User: An exposed phenylalanine sits on a helix of my target, murein peptide ligase (UDP-N-acetylmuramate:L-alanyl-gamma-D-glutamyl-meso-diaminopimelate ligase). What does a nanobody need to bind around it?

The target sequence is: MHIHILGICGTFMGSLAILARAKGHKVTGSDANVYPPMSTLLENQGIELIEGYDPQQLEPAPDMVIIGNAMTRGNPCVEAVLEKGLPYTSGHNVT

The starting nanobody is: QWQLVESGGGLVQAGGSLRLSCTASGFTGPLPLMGWYRQTAGNEREWVALISIDGETDYADSVKGRFTISRDNAKNTVYLQMNSLKPEDTAVYYCTAIEYGYNYTATVYWGQGTPVTVSS

Co-folded model of the target and the binder:
């Protein structure tokens, strides 16, 4: 399953991404702050990273979007997820 | 040699409480995430609760308000306080941890599991 994570480079969301990847999911994500050491750690796990929240990153649509705990309304990707009715969760449904 | 040692499981009546513990030892790097999964027979392991080294937490919807995860970083121990237990909480509960290595690697570890049975 393809999981896309908004706010992926925080300690919690980055670790969650690693867990999802270890369970065999395809994992991609974005953050405003994409730099080492977290960016390198995630890339080494086969996780594709995008800097910024251009809503075009949601094309093609992932199977599930995880909206990171620090994400807020007004974020262009968060708004696109809600407007398009994409499947999403706050992280607790990722296995 | 690394270990994740779980304890606190057992048999309890519905509405009761249990506290699970998992102590991590023998790791050389930091453990940025620890937590709990559970598994019933014939099903995949399901997420229960996670806690970061900074104290950030998240819970499965099915346990919110009833379960509390906490962490003692000095002891490398994670706890799961399970209140208002229901028969559907019956499962084997697995501790998990992520270790970051010095070479920008991350490894996911699993405990052996501790059974919890909630009787009606």
């Amino acid at each position: 399953m393809h999981i896309h994570i908004l706010g992926i480079c925080g300690t919690f969301m980055g670790s969650l991404a690693i867990l999802a990847r270890a369970k065999g999911h395809k994992v991609t994500g974005s953050d405003a702050n994409v730099y080492p050491p977290m960016s390198t750690l995630l890339e080494n796990q086969g996780i594709e990273l995008i800097e910024g929240y251009d809503p075009q990153q949601l094309e093609p649509a992932p199977d599930m979007v995880i909206i990171g705990n620090a994400m807020t309304r007004g974020n262009p990707c968060v708004e696109a997820v809600l407007e398009k009715g994409l499947p999403y969760t706050s992280g607790h449904n990722v296995t | 040699q690394w270990q994740l040692v779980e304890s606190g499981g057992g048999l309890v009546q519905a509405g009761g409480s249990l506290r699970l513990s998992c102590t991590a030892s023998g790791f050389t790097g930091p453990l940025p995430l620890m937590g709990w999964y559970r598994q019933t027979a014939g099903n995949e392991r399901e997420w229960v609760a996670l806690i970061s080294i900074d104290g950030e937490t998240d819970y499965a919807d099915s346990v919110k308000g009833r379960f509390t995860i906490s962490r003692d970083n000095a002891k490398n121990t994670v706890y799961l306080q399970m209140n208002s237990l229901k028969p559907e909480d019956t499962a084997v509960y697995y501790c998990t941890a992520i270790e970051y290595g010095y070479n920008y690697t991350a490894t996911v570890y699993w405990g052996q599991g501790t059974p919890v049975t909630v009787s009606s």

Model: The structures and outcomes here are all computed predictions, not measurements. Numbering runs sequentially along each chain, without an antibody scheme. At the start, the binder's CDR1 and CDR2 loops meet that phenylalanine, Phe12, while CDR3 lies across the target helices bearing Ile18 and Leu41. Each design is compared with its parent, the best design so far.

User: How does Tyr100Val, in the binder's CDR3, look for binding?

Model: Unremarkable, with predicted binding about unchanged. Valine keeps tyrosine's contact with target Leu41 but gives up Met38 and a hydrogen bond to Ser15. Gains elsewhere may compensate: binder Asn103 forms a backbone hydrogen bond to target Asn44, and binder Ala106 meets Gln45. The starting design remains the parent.

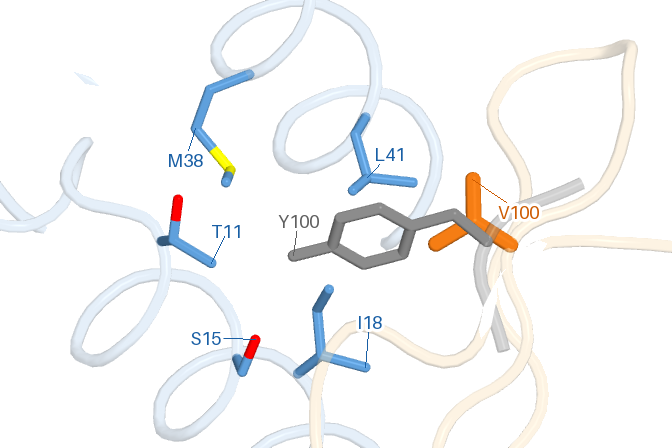
Tyr100Val, with the old side chain gray, the new one orange, and target residues including Ser15, Met38 and Leu41 blue. Only one of the repeated predictions is pictured each time, with dashes for its possible hydrogen bonds; a bond that most other predictions lack is treated as absent in the text.

User: Is Pro32Ile, in CDR1, an upgrade over the parent?

Model: Yes, it's a predicted upgrade. Proline only grazes target Ser15, while isoleucine also brushes Thr11 and Leu41. A longer hydrophobic side chain may fill this space better, although binder Tyr100 loses its hydrogen bond to Ser15 and binder Val108 leaves target Ala22. This design becomes the parent.

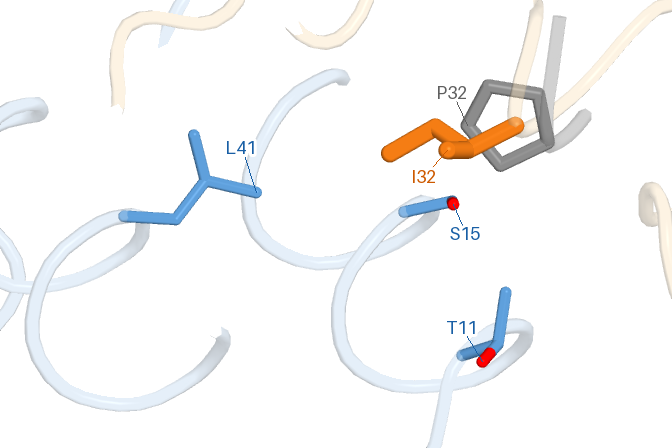
Pro32Ile beside target Thr11, Ser15 and Leu41.

User: Is binding lower or higher after Asp58Ser, in CDR2?

Model: Much lower, by prediction. In the parent, the aspartate rests against target Phe12 and hydrogen-bonds to His92. Serine is shorter and uncharged, so it may serve neither role, but this design has no reliable pose to inspect.

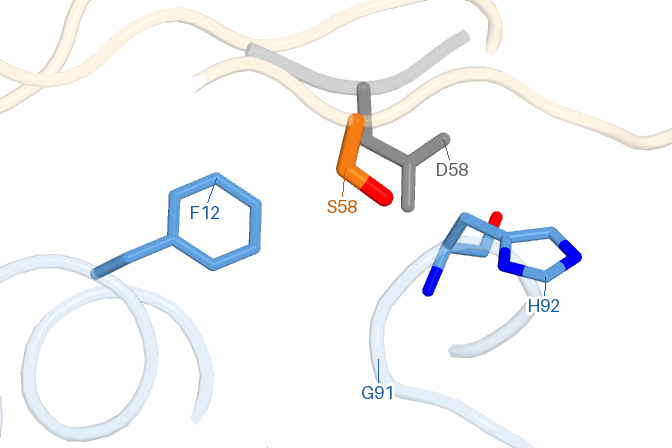
Asp58Ser beside target Phe12, Gly91 and His92.

User: How does Ala106Ile, in CDR3, look?

Model: Very poor; predicted binding deteriorates sharply. Alanine fits against target Ile18 and Leu41, with a backbone hydrogen bond to Gln45. The isoleucine design cannot be placed with confidence. Perhaps the loop lies too close to the target to admit a branched side chain.

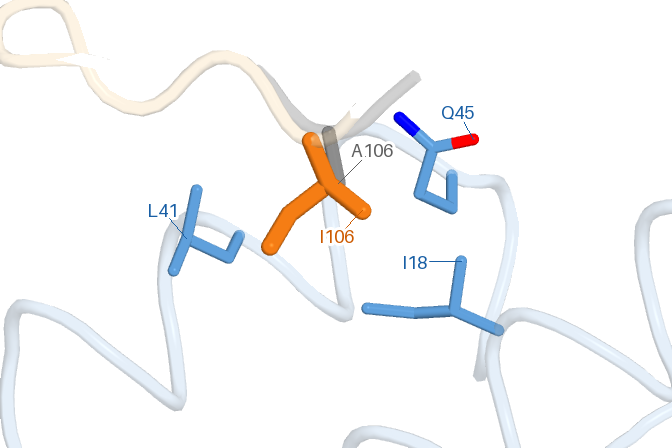
Ala106Ile among target Ile18, Leu41 and Gln45.

User: Is Asp58Ala an upgrade?

Model: No, it's a predicted downgrade. Alanine touches target Phe12 and His92, but its methyl group cannot make aspartate's hydrogen bond. In the binder's framework, Trp47 gains contact with target Asn93 and Val94 and a hydrogen bond to the Val94 backbone, while binder Tyr37 leaves Thr95. Those gains apparently fall short of covering the losses.

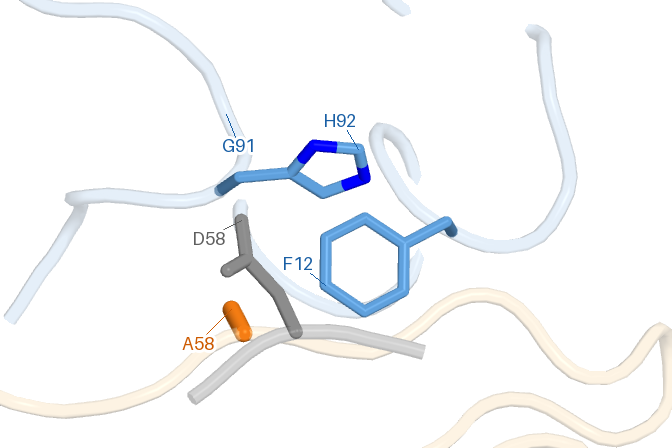
Asp58Ala near target Phe12, Gly91 and His92.

User: Is binding lower or higher after Ile98Val, in CDR3?

Model: Lower, in the model. Isoleucine spans target Ser15, Ile18 and Leu19, and valine, a carbon shorter, no longer reaches Ser15. Binder Tyr37 and Arg45 pick up target Lys23, and binder Val108 regains Ala22, but full coverage of the helix at position 98 seems to matter more.

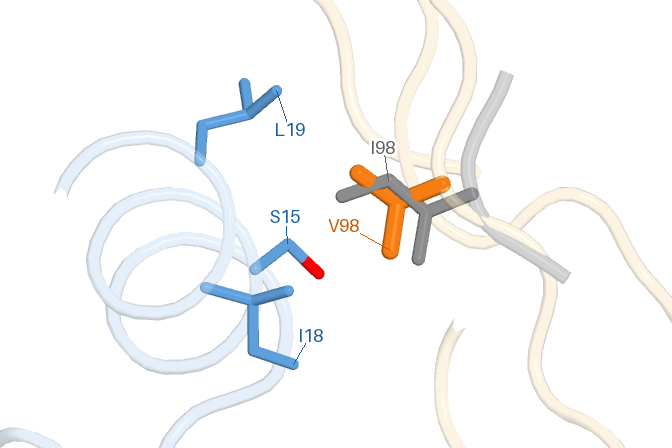
Ile98Val against target Ser15, Ile18 and Leu19.

User: How does Asp58Asn look for binding?

Model: Very poor; computed binding falls steeply. Asparagine stays on target Phe12 but loses the hydrogen bond to His92. Binder Trp47 also leaves His92 and binder Tyr37 leaves Thr95, while contacts form with target Lys23 and Ala22. Since asparagine has nearly aspartate's shape, the result suggests that the charged carboxylate matters.

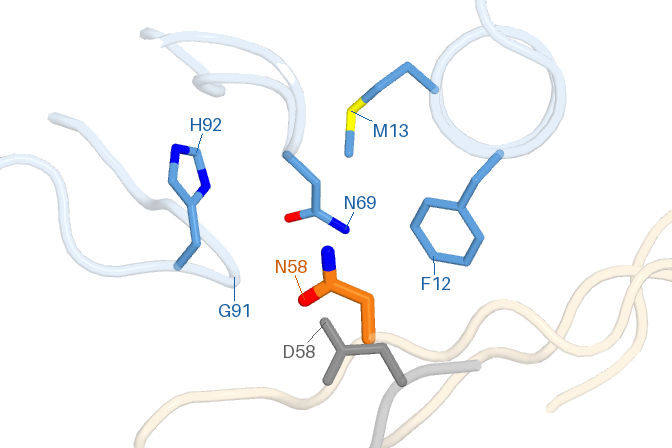
Asp58Asn with target residues including Phe12, Asn69 and His92.

User: Is Leu50Phe, in CDR2, an upgrade over the parent?

Model: No, it's a large predicted downgrade. Leucine bridges target Phe12 and Leu19, and no trustworthy pose emerges with phenylalanine. The patch is hydrophobic, but a broad, rigid ring may not fit it.

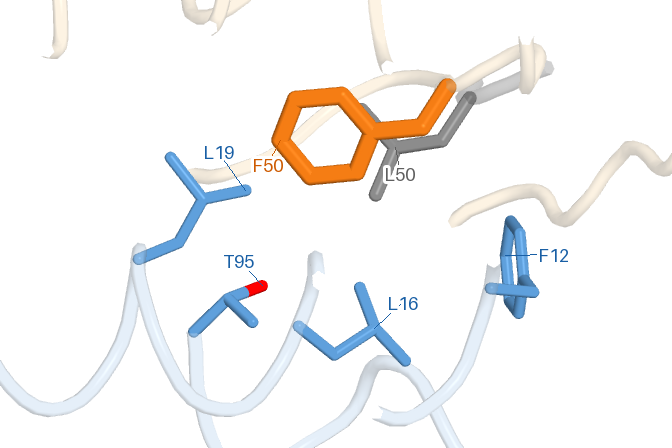
Leu50Phe among target Phe12, Leu16, Leu19 and Thr95.

User: Is binding lower or higher after Glu56Phe, also in CDR2?

Model: It is predicted to be far lower. Glutamate lies along target Phe12 and hydrogen-bonds to Asn69. Phenylalanine adds bulk and lacks that polar tip, a plausible cause, though the placement of this design is too uncertain to confirm it.

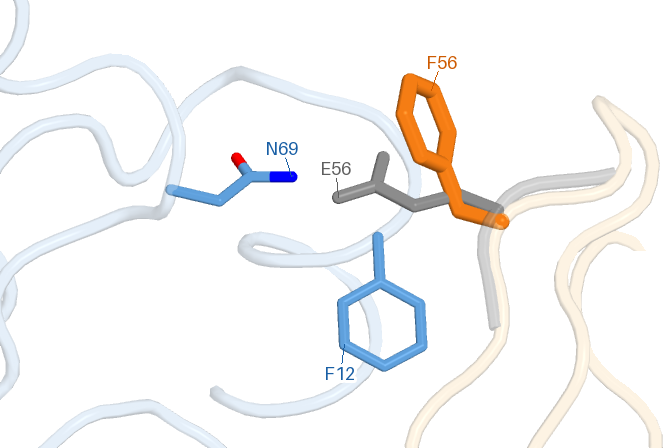
Glu56Phe beside target Phe12 and Asn69.

User: How does Ser52Met, in the same loop, look?

Model: Very poor; modelled binding deteriorates greatly. The small serine sits directly against target Phe12. Methionine yields no dependable pose, possibly because it disturbs the loop's close fit around that ring.

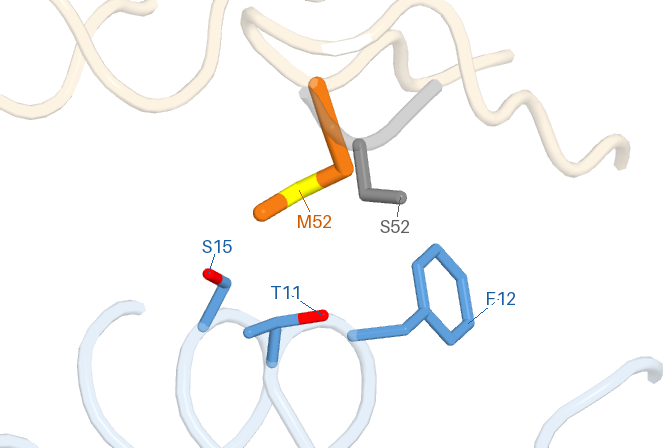
Ser52Met near target Thr11, Phe12 and Ser15.

User: Is Leu50Val an upgrade?

Model: No, it's a predicted downgrade. Valine keeps target Phe12 but falls short of Leu19, and binder Tyr37 loses Thr95. Taken with the phenylalanine result, this suggests that leucine is long enough to bridge the patch without crowding it.

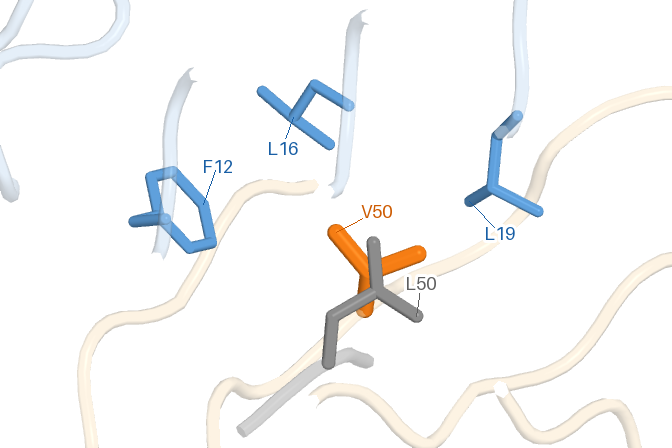
Leu50Val facing target Phe12, Leu16 and Leu19.

User: Is binding lower or higher after Ile32Leu, in CDR1?

Model: Higher, by prediction. Both side chains make only glancing contact with target Thr11, Ser15 and Leu41, so the contacts don't explain the gain. Leucine branches farther from the backbone, which might suit the loop. The Leu32 design becomes the parent.

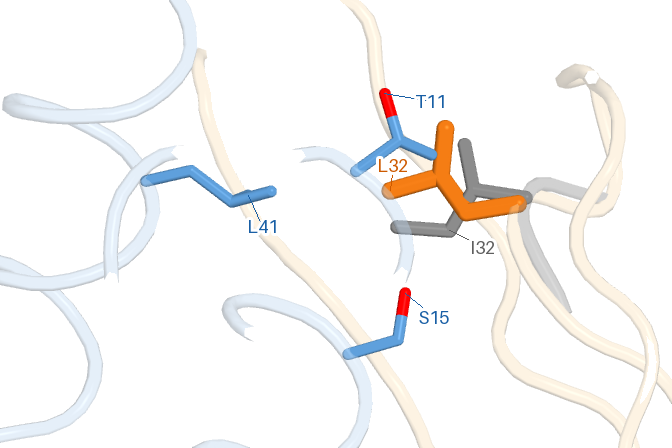
Ile32Leu beside target Thr11, Ser15 and Leu41.

User: How does Ser52Pro look for binding?

Model: Very poor; predicted binding drops sharply. Serine rests on target Phe12, whereas the proline design has no convincing placement. Proline restricts the backbone and removes its amide hydrogen, so, like methionine, it may upset the local fit. Both also remove serine's hydroxyl.

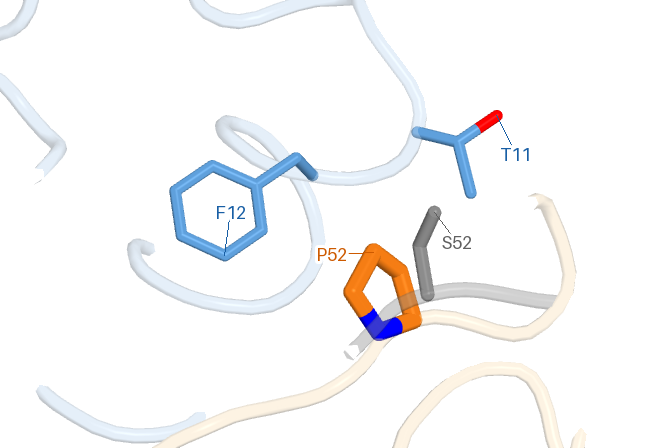
Ser52Pro next to target Thr11 and Phe12.

User: Is Asp58Val an upgrade over this parent?

Model: No, it's a large computed downgrade. Valine keeps target Phe12 and adds Val94, but binder Leu50, Trp47 and Tyr37 lose their packing on target Phe12, His92 and Thr95, respectively. In this parent, Asp58 touches Phe12 without bonding to His92, so that bond alone cannot explain its value. Aspartate may also help its neighbors stay seated.

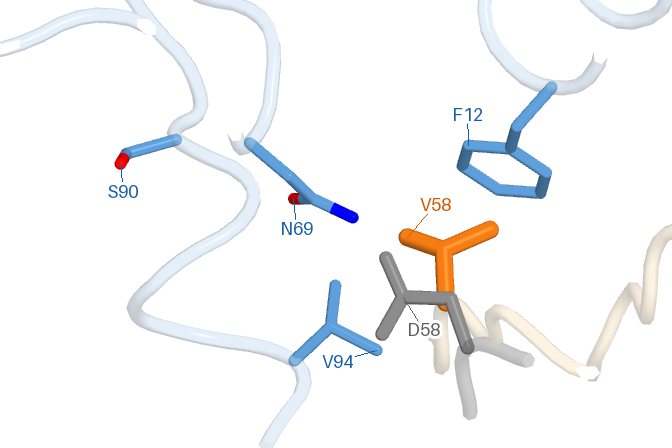
Asp58Val with target Phe12, Asn69, Ser90 and Val94.

User: With Leu32 in place, is binding lower or higher after Tyr100Val?

Model: Much higher, by prediction. Valine takes over tyrosine's contact with target Leu41. Binder Leu32 now settles against target Thr11, binder Asp54 trades its hydrogen bond to Thr11 for packing, and binder Asn103 gains a backbone hydrogen bond to Asn44.

This substitution is about neutral in the starting design, where tyrosine also engages target Ser15 and Met38. Here those contacts are already absent, so the smaller side chain probably costs less and may let the loops seat more closely. The design carrying Leu32 and Val100 becomes the parent.

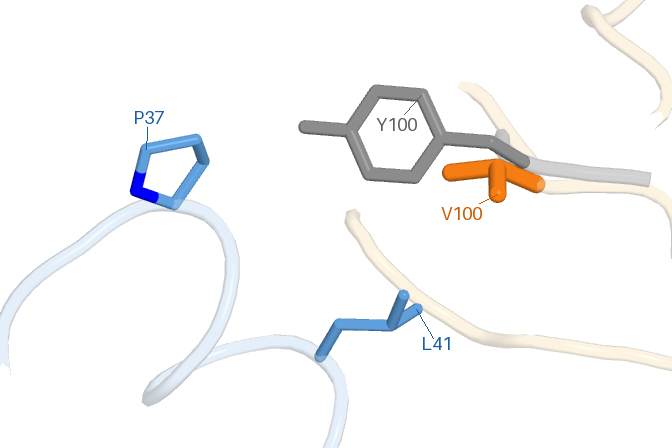
Tyr100Val beside target Pro37 and Leu41.

User: How does Asp58Trp look?

Model: Very poor; predicted binding deteriorates markedly. Beyond aspartate's contact with target Phe12, tryptophan reaches Met13, Leu16, Ile66 and the loop from Ser90 to His92, and it hydrogen-bonds to the Gly91 backbone. Binder Tyr37, however, loses both its packing and its hydrogen bond with target Thr95. The broader contact apparently cannot replace those and the carboxylate.

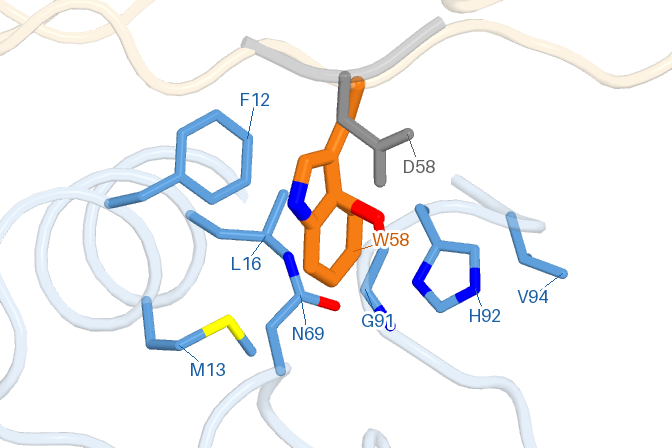
Asp58Trp among target residues including Phe12, Met13, Leu16, Gly91 and His92.

User: Is Ile53Glu, in CDR2, an upgrade?

Model: No, it's a predicted sideways move. Either side chain just skims target Thr11, and binder Ser52 gains contact with that threonine. The position seems peripheral enough to tolerate a charge. The parent keeps Ile53.

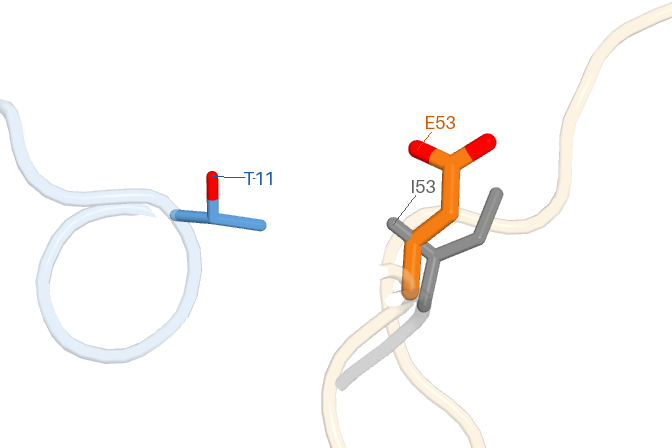
Ile53Glu near target Thr11.

User: Which design ranks best overall?

Model: It is Pro32Leu/Tyr100Val, which has a confidently modelled interface and is predicted to bind far better than the start.

Its sequence is: QWQLVESGGGLVQAGGSLRLSCTASGFTGPLLLMGWYRQTAGNEREWVALISIDGETDYADSVKGRFTISRDNAKNTVYLQMNSLKPEDTAVYYCTAIEVGYNYTATVYWGQGTPVTVSS

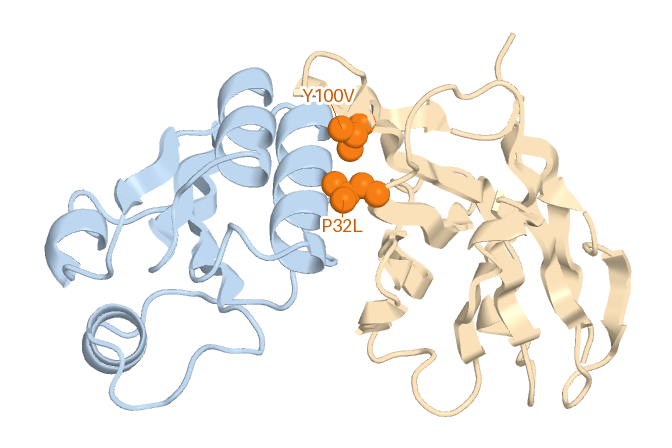
The whole complex, with the target pale blue, the binder pale orange and the Pro32Leu/Tyr100Val side chains as orange spheres.

User: What does this target want from a binder?

Model: The predictions favor a close fit around target Phe12, supplied by binder Leu33, Leu50, Ser52, Glu56 and Asp58. Although that ring is hydrophobic, they prefer a small serine at 52 and acidic side chains at 56 and 58, where aspartate outranks every replacement tried.

Along the target helices, they favor aliphatic side chains of matched size: binder Leu50 to reach Leu19, Ile98 to span Ser15, Ile18 and Leu19, and a small Ala106 against Ile18 and Leu41. They also favor pairing binder Leu32, on target Thr11, with a compact Val100, on Leu41.

Polar contacts line the edges of the best model, though no substitution isolates their worth. CDR3 makes backbone hydrogen bonds to target Asn44 and Gln45, binder Tyr37 hydrogen-bonds to Thr95, and binder Glu44 forms a salt bridge with Lys23.

The predictions argue against added bulk at binder positions 50, 52, 56 and 106, proline at 52, shortening 50 or 98, and replacing Asp58, even with a residue that touches more of the target.